Scientist: Which surface does the binder cover? The target is a Streptomyces HIT family protein: MVRSWPDSLAIAPLTAVTAGHTLVIPRIHVADVGVDPAVSAATMRRAAELASEIGSCNIITSRGELATQSVFHLHLHVLPRRPQDGLALPWSSGSGEWMLREKVAGASDIAMPAAFQVLPMG

The starting antibody Fv is: VH: QVQLQQSGAELVKPGASVKLSCTPSGFILRYSVMQWVKQRPEQGLEWIGRIEAYVGYAKYDPKFQGKATITADTSSNTAYLQLSSLTSEDTAVYYCASLGLDPETPGSLYYWGQGTTVTVSS VL: DIEMTQSPSSLGVSVGEKVTMSCKSSQNVVSPDFGQNALAWYQQKPGQSPKLLIYWASNRASGVPDRFTGTGSGTDFTLTISSVKAEDLAVYYCQQSRSGSLTFGAGTKLELK

Predicted complex (target, then binder):
Amino acid sequence: MVRSWPDSLAIAPLTAVTAGHTLVIPRIHVADVGVDPAVSAATMRRAAELASEIGSCNIITSRGELATQSVFHLHLHVLPRRPQDGLALPWSSGSGEWMLREKVAGASDIAMPAAFQVLPMG
Amino acid sequence: QVQLQQSGAELVKPGASVKLSCTPSGFILRYSVMQWVKQRPEQGLEWIGRIEAYVGYAKYDPKFQGKATITADTSSNTAYLQLSSLTSEDTAVYYCASLGLDPETPGSLYYWGQGTTVTVSS
Amino acid sequence: DIEMTQSPSSLGVSVGEKVTMSCKSSQNVVSPDFGQNALAWYQQKPGQSPKLLIYWASNRASGVPDRFTGTGSGTDFTLTISSVKAEDLAVYYCQQSRSGSLTFGAGTKLELK
């Protein structure tokens, strides 16, 4: 346990997405961020307290299986960011470029995947 | 205190359908996820699926796709399991179970209903 | 998808003995969503519903005696009962929930002499 509050906990995952990755979770059970906005607001308040002690970071939560949630208790990922940390986001990453690359490769079956590496965003 | 109260035993004929209920007390279904588990006589546990009660999204083990229908009525705080086209293979005890209610260990699941026995015979 | 293999299928022991049983998964069960081993152990006594003993591979559920210990990570997991009591007669199941779909092992039946 990284930190404890009356209404929430902060814990570290076994496999961090980025260095310092923390999960902030409410003590009251709700499945996700949409179920009870008051619980979500209290949980976000604690995530914001952690963020105020960190430089650049992302705070991410997912609602439902279609958004890749598989643990159905609200948790907020607090992800500290560093140059070239390798974490891709949908609007700022090469995700669209990766999909575009697949389409171009399919058109030609270019046999140089090892010689053409996409570098981490940095 | 959380309790999951299940409906009574069912004796049904092959080809019929049956609808089982699970009503929690001490927790609000729309905030959580309800699981369903099958146990044939003197055999192990099989996951049937779950319902995300707040949006009505159900997910099934492939073996139960088309056999089972999981629903929730949040106004009555009740989850349902419907089994269709019953055969002798459906003779089993059916449990409902709830995810993650321990405030000290969010995301844990340890509430189980008492089970409903379904017997399919001619 | 993920297969769970428990061994042994049954185990005969005397009161006071140390018992160890194995659970192996066909894939790593660390949850990408939560970053913990998504592995639970359940006890089911004759005529009763399953009871959660261990979650996240090594955490005892509330009210579970200290003699029950879960260990392991990734694909190999162990439940240990340090000193078996008569009331421990049960079938023990492991269960993975890595991606939200659950799979139970076939169980280990503990028989007392």

Colleague: Mostly loops, plus a hydrophobic strand patch. Numbering runs sequentially along each chain; H: and L: mark heavy and light chain residues, and target residues have no prefix. The heavy chain covers H29 to V35, R63 to E65, and F72, while L:F34 rests on I11, L23 and I25. Every structure and binding outcome here is a computed prediction, not a measurement.

Scientist: Where does H:G100L/L:G35I stand against the starting design, our incumbent?

Colleague: Behind it in predicted binding. In CDR-L1, L:I35 keeps glycine's backbone hydrogen bond with L14 and adds packing on P13 and T15. In CDR-H3, H:L100 loses a faint touch on H29. Either glycine may supply useful flexibility, but the contacts don't explain the decline.

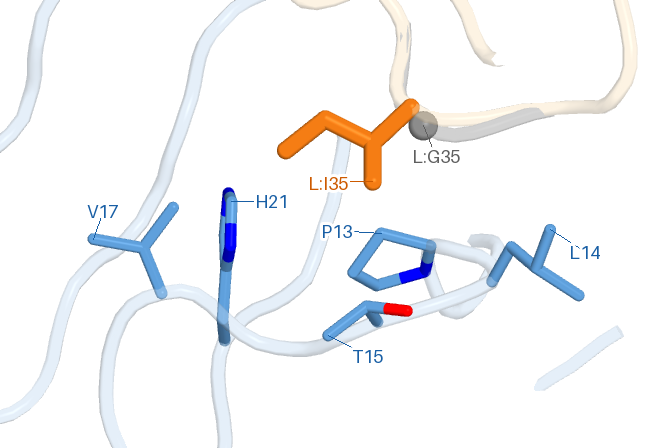
L:G35I near P13, L14 and T15, with the old side chain gray, the new orange and target residues blue. Throughout, dashed lines are the polar contacts of just the one model drawn; the text follows the consensus of the predictions, so the two can differ.

Scientist: Is H:Y54S predicted to bind worse than the incumbent?

Colleague: No, better, so it becomes the incumbent. In CDR-H2, tyrosine packing on R63 gives way to a serine hydrogen bond. H:R30 gains a bond to the V35 backbone, and H:Y31 reaches V30 and D36. The smaller residue probably lets neighboring CDR-H1 settle in.

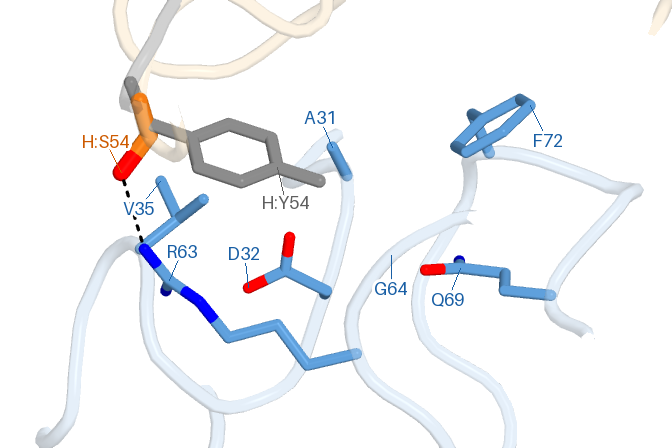
H:Y54S near D32, V35 and R63.

Scientist: Is predicted binding lower or higher after H:Y57W/L:V30Q/L:F34A?

Colleague: Much lower. L:Q30 gains a hydrogen bond to T15, but alanine cannot fill L:F34's place against I11, L23, I25, V71 and H75. H:W57 trades packing on E65 and L66 for G64, the pose shifts, and H:R50 loses its E65 salt bridge. Either aromatic replacement could be responsible.

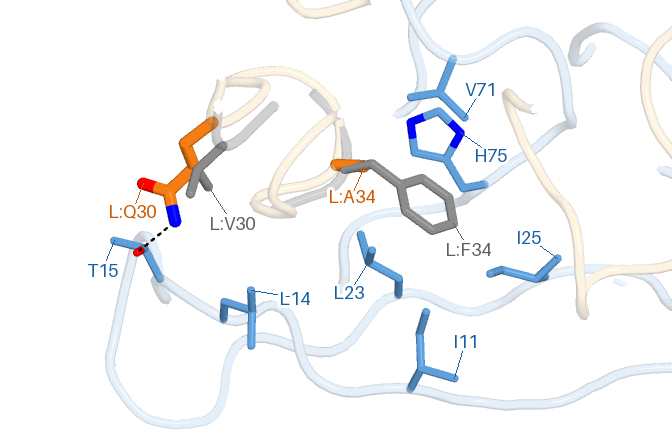
L:F34A/L:V30Q with I11, T15, L23, I25 and V71.

Scientist: Indicate whether H:Y31R/H:S54Y raises, lowers or preserves modelled binding.

Colleague: It lowers it. H:R31 turns the D36 hydrogen bond into a salt bridge but leaves V30. H:Y54 contacts A31, D32 and V35 while giving up serine's bond to R63. Restoring tyrosine plausibly undoes the earlier gain.

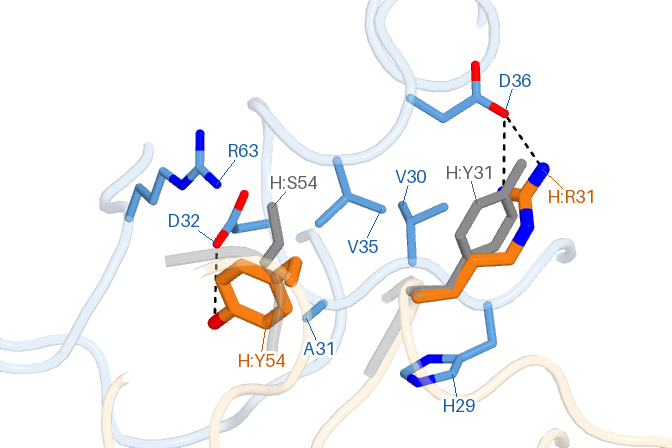
H:Y31R/H:S54Y with V30, D32, D36 and R63.

Scientist: How does H:S54R/L:V30Q/L:Q36I fare in the predictions?

Colleague: Far worse, with no reliable placement on the target. Arginine might repel R63, and isoleucine lacks the amide with which L:Q36 bonds to the A12 backbone, but both explanations are guesses.

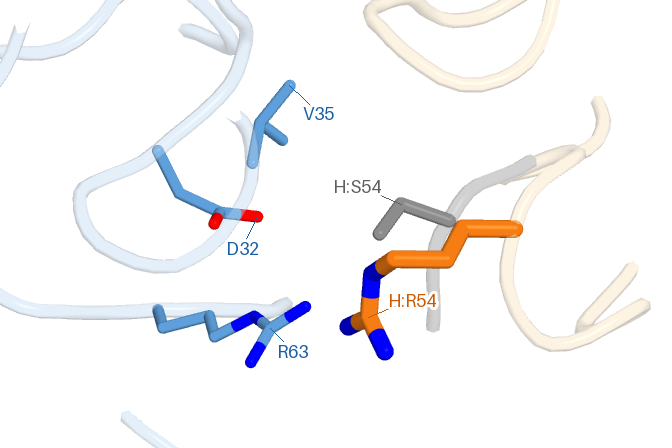
H:S54R with D32, V35 and R63.

Scientist: Could L:S31N weaken the interaction?

Colleague: Unlikely; predicted binding stays similar, and the incumbent remains. Serine only grazes S70 and V71, whereas the longer asparagine hydrogen-bonds to S70. Meanwhile L:D33 loses backbone bonds to H75 and H77, perhaps cancelling the benefit.

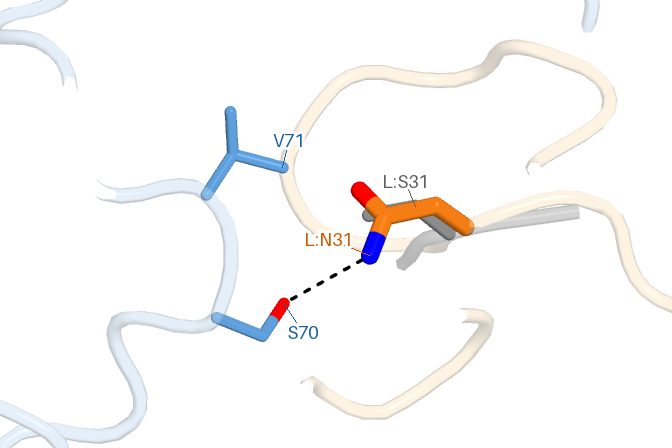
L:S31N beside S70 and V71.

Scientist: Where does H:S32G/H:P103Q stand?

Colleague: Level in predicted binding, so neither substitution is kept. Glycine gives up serine's hydrogen bond to H29. H:Q103 extends proline's R27 contact to L9, I25 and H73, and adds a backbone bond with R27. Loss and gain may balance.

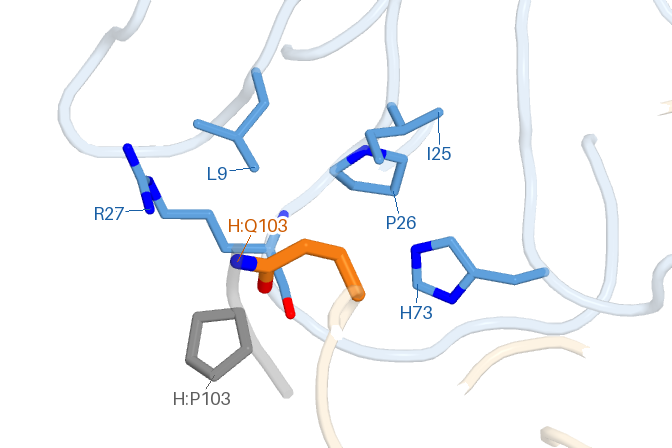
H:P103Q with L9, I25, R27 and H73, the old binder overlaid on the new pose.

Scientist: Is H:Y31F/L:R98Y worse than the incumbent?

Colleague: Yes, it is predicted worse. Phenylalanine keeps the A31 backbone bond and V35 packing, but leaves V30 and has no hydroxyl for D36. Either residue at L:98 merely brushes S70, so the missing hydroxyl is the likelier cause.

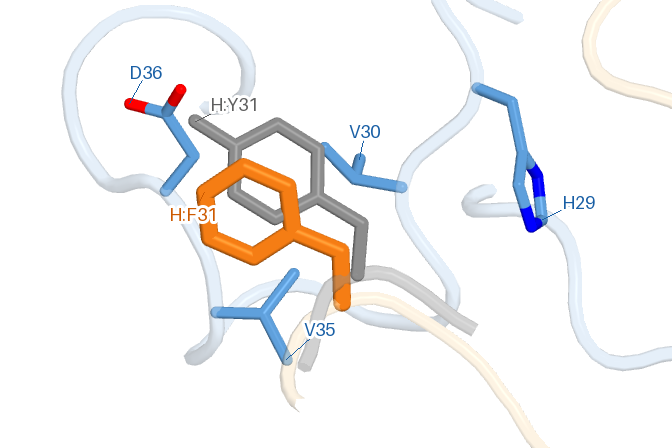
H:Y31F near V30, V35 and D36.

Scientist: Is computed binding lower or higher after H:Y31R/H:V55T/L:G35Q?

Colleague: Essentially the same, and the incumbent stays. H:R31 retains the V30, A31 and V35 contacts and salt-bridges D36, so arginine can apparently stand in for tyrosine. H:T55 loosens valine's packing on R63, while L:Q35 keeps the L14 bond and adds P13.

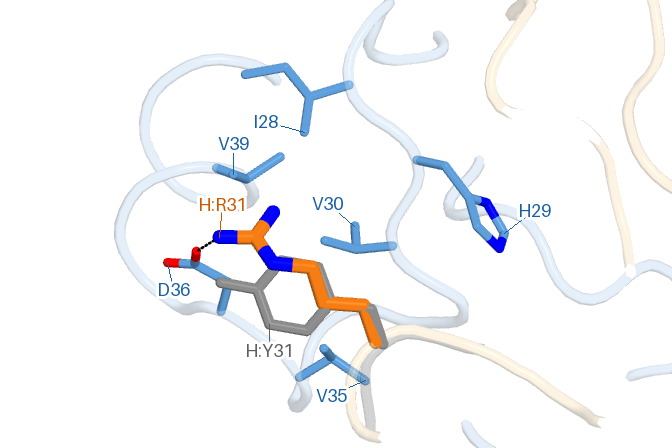
H:Y31R near V30, V35 and D36.

Scientist: Does H:L101K raise, lower or preserve predicted binding?

Colleague: It preserves it, without displacing the incumbent. Leucine lies against H29, while lysine finds no lasting partner, suggesting that this packing is dispensable.

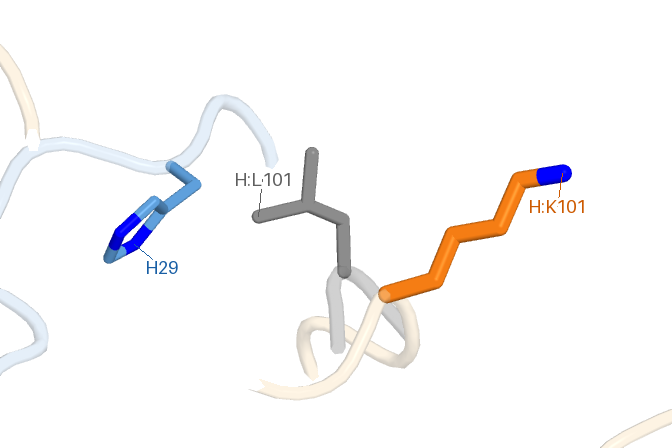
H:L101K near H29.

Scientist: How does H:Y57P/H:L101I/H:P106K fare?

Colleague: Far worse, by prediction. H:P57 loses E65 and L66, H:K106 loses H73, and H:I101 only skims H29. The pose shifts, and H:E52 loses its bond to the E65 backbone. Since H:101 tolerates lysine, I suspect the other substitutions; adding or removing proline can reshape a loop.

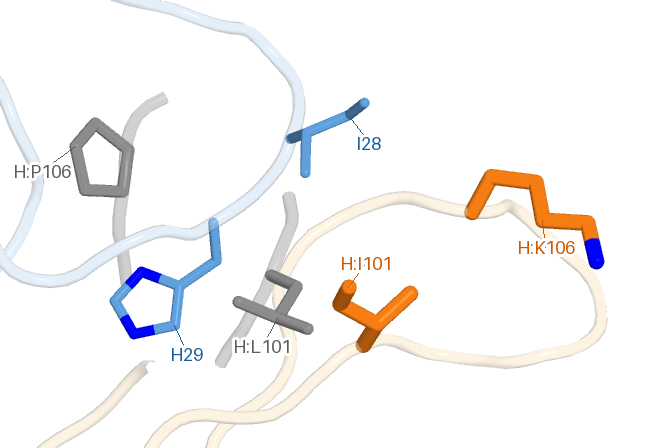
H:L101I/H:P106K near I28 and H29, the old binder overlaid on the new pose.

Scientist: Could H:E52K weaken the interaction?

Colleague: Yes, it is expected to weaken it greatly. Glutamate sits near the like-charged E65, yet bonds to its backbone and packs on G64 and F72. Lysine abandons those contacts for a D32 salt bridge, close to positive R63. The bonds from H:S54 to R63 and H:Y31 to D36 also vanish. Glutamate seems to organize this whole region.

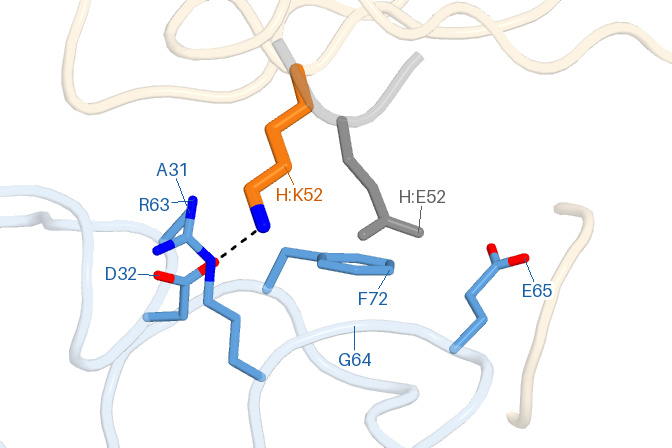
H:E52K among D32, R63, E65 and F72.

Scientist: Where does H:S54Y/H:P103I stand?

Colleague: Behind the incumbent in predicted binding. H:I103 gains packing on L9 and I25 and a backbone bond with R27. H:Y54 packs on V35 and R63 instead of hydrogen-bonding, and H:Y31 loses V30 and D36. That reverses serine's gains, again implicating bulk at H:54.

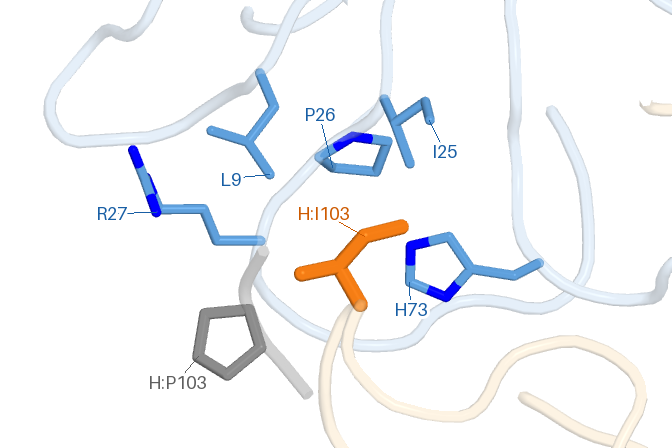
H:P103I near L9, I25 and R27.

Scientist: Is H:V55T/H:G100S predicted to be worse?

Colleague: No, better, and it becomes the incumbent. H:T55 eases off R63, and H:S100 lightly touches H29 where glycine has no stable contact. Elsewhere, L:V30 packs on T15 and L:G35 gains a backbone bond with it. The effect may be indirect, and neither substitution is isolated.

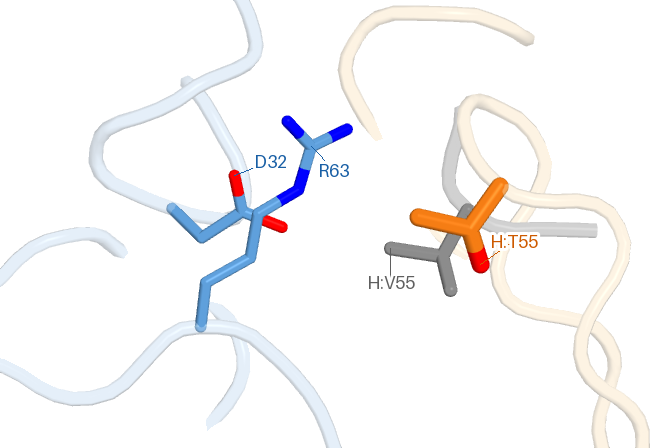
H:V55T near D32 and R63.

Scientist: Is predicted binding lower or higher after L:D33Y/L:F34Y?

Colleague: Far lower. Aspartate bonds to H75 and the S70 and V71 backbone; tyrosine retains only a backbone bond to H77. L:Y34 loses I11 and I25, perhaps because a hydroxyl suits that hydrophobic patch poorly. Both losses could matter.

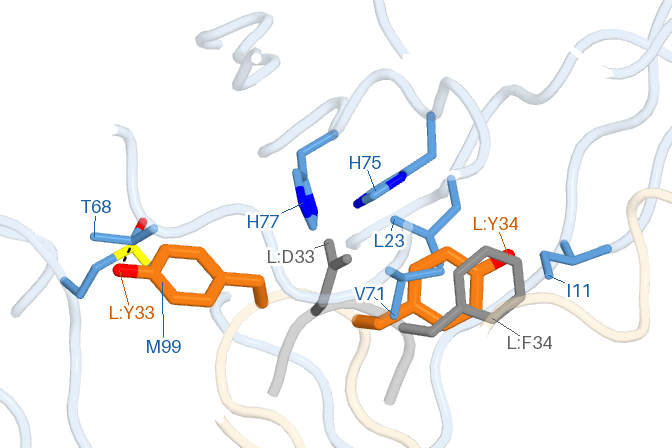
L:D33Y/L:F34Y among I11, L23, V71, H75 and H77.

Scientist: Indicate what H:Y31R/H:S32D/L:G35Q does to modelled binding.

Colleague: It lowers it sharply. H:R31 salt-bridges D36, and H:D32 keeps serine's H29 contacts. L:Q35 adds P13 but loses the T15 backbone bond, and L:V30 leaves T15 too. The arginine and glutamine appear together in an earlier level mutant, which casts suspicion on aspartate's charge, although the incumbent now differs.

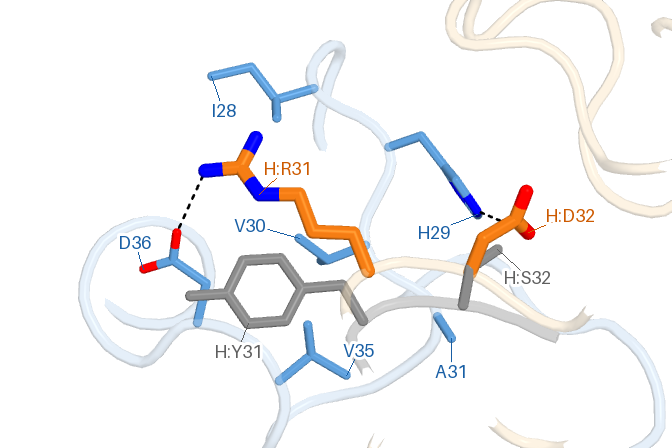
H:Y31R/H:S32D near H29, V35 and D36.

Scientist: How does H:T105N/H:G107N/L:S31N fare?

Colleague: Better in predicted binding, making it the incumbent. H:N107 packs on V71, which glycine only grazes, while H:105 has no lasting contact before or after. L:N31, L:P32 and L:D33 gain contacts with S70, though L:D33 loses its backbone bonds to H75 and H77, and L:V30 leaves T15. L:S31N alone is level on an earlier incumbent, so the heavy chain substitutions probably contribute.

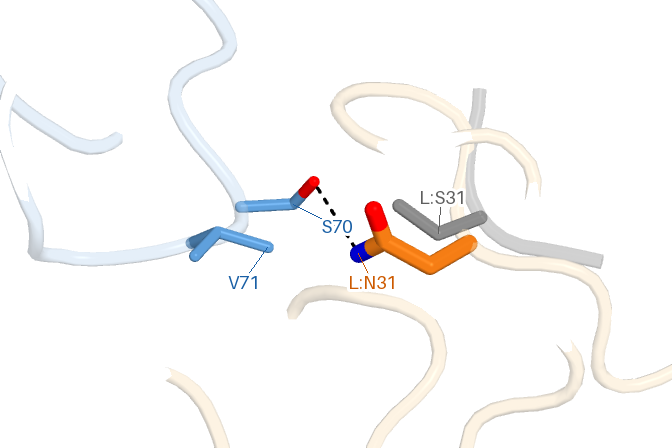
L:S31N next to S70 and V71.

Scientist: Which design is best overall?

Colleague: That one, carrying H:Y54S/H:V55T/H:G100S/H:T105N/H:G107N/L:S31N. Its interface is confidently modelled, and its predicted binding far exceeds the start's: VH: QVQLQQSGAELVKPGASVKLSCTPSGFILRYSVMQWVKQRPEQGLEWIGRIEASTGYAKYDPKFQGKATITADTSSNTAYLQLSSLTSEDTAVYYCASLSLDPENPNSLYYWGQGTTVTVSS VL: DIEMTQSPSSLGVSVGEKVTMSCKSSQNVVNPDFGQNALAWYQQKPGQSPKLLIYWASNRASGVPDRFTGTGSGTDFTLTISSVKAEDLAVYYCQQSRSGSLTFGAGTKLELK

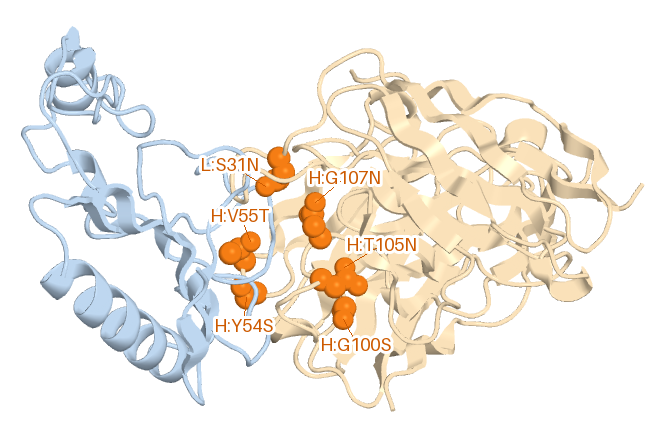
The final complex, with the target pale blue, the binder pale orange and changed side chains as orange spheres.

Scientist: What does this target want from a binder?

Colleague: The predictions favor a small hydrogen-bonding residue at H:54 facing R63, glutamate at H:52, and tyrosine at H:57 against E65 and L66. Throughout the improvements, H:R50 and H:K59 pair with E65, and H:V33 and H:L99 cover F72. H:31 appears to need a side chain that packs on V35 and bonds to D36. In the light chain, the predictions favor L:D33's polar network and L:F34 on the hydrophobic patch, with asparagines at L:31 and H:107 meeting S70 and V71.

They disfavor lysine at H:52 and bulk at H:54. Less certainly, because those substitutions come in groups, they disfavor aspartate at H:32 and replacing H:Y57, L:D33 or L:F34.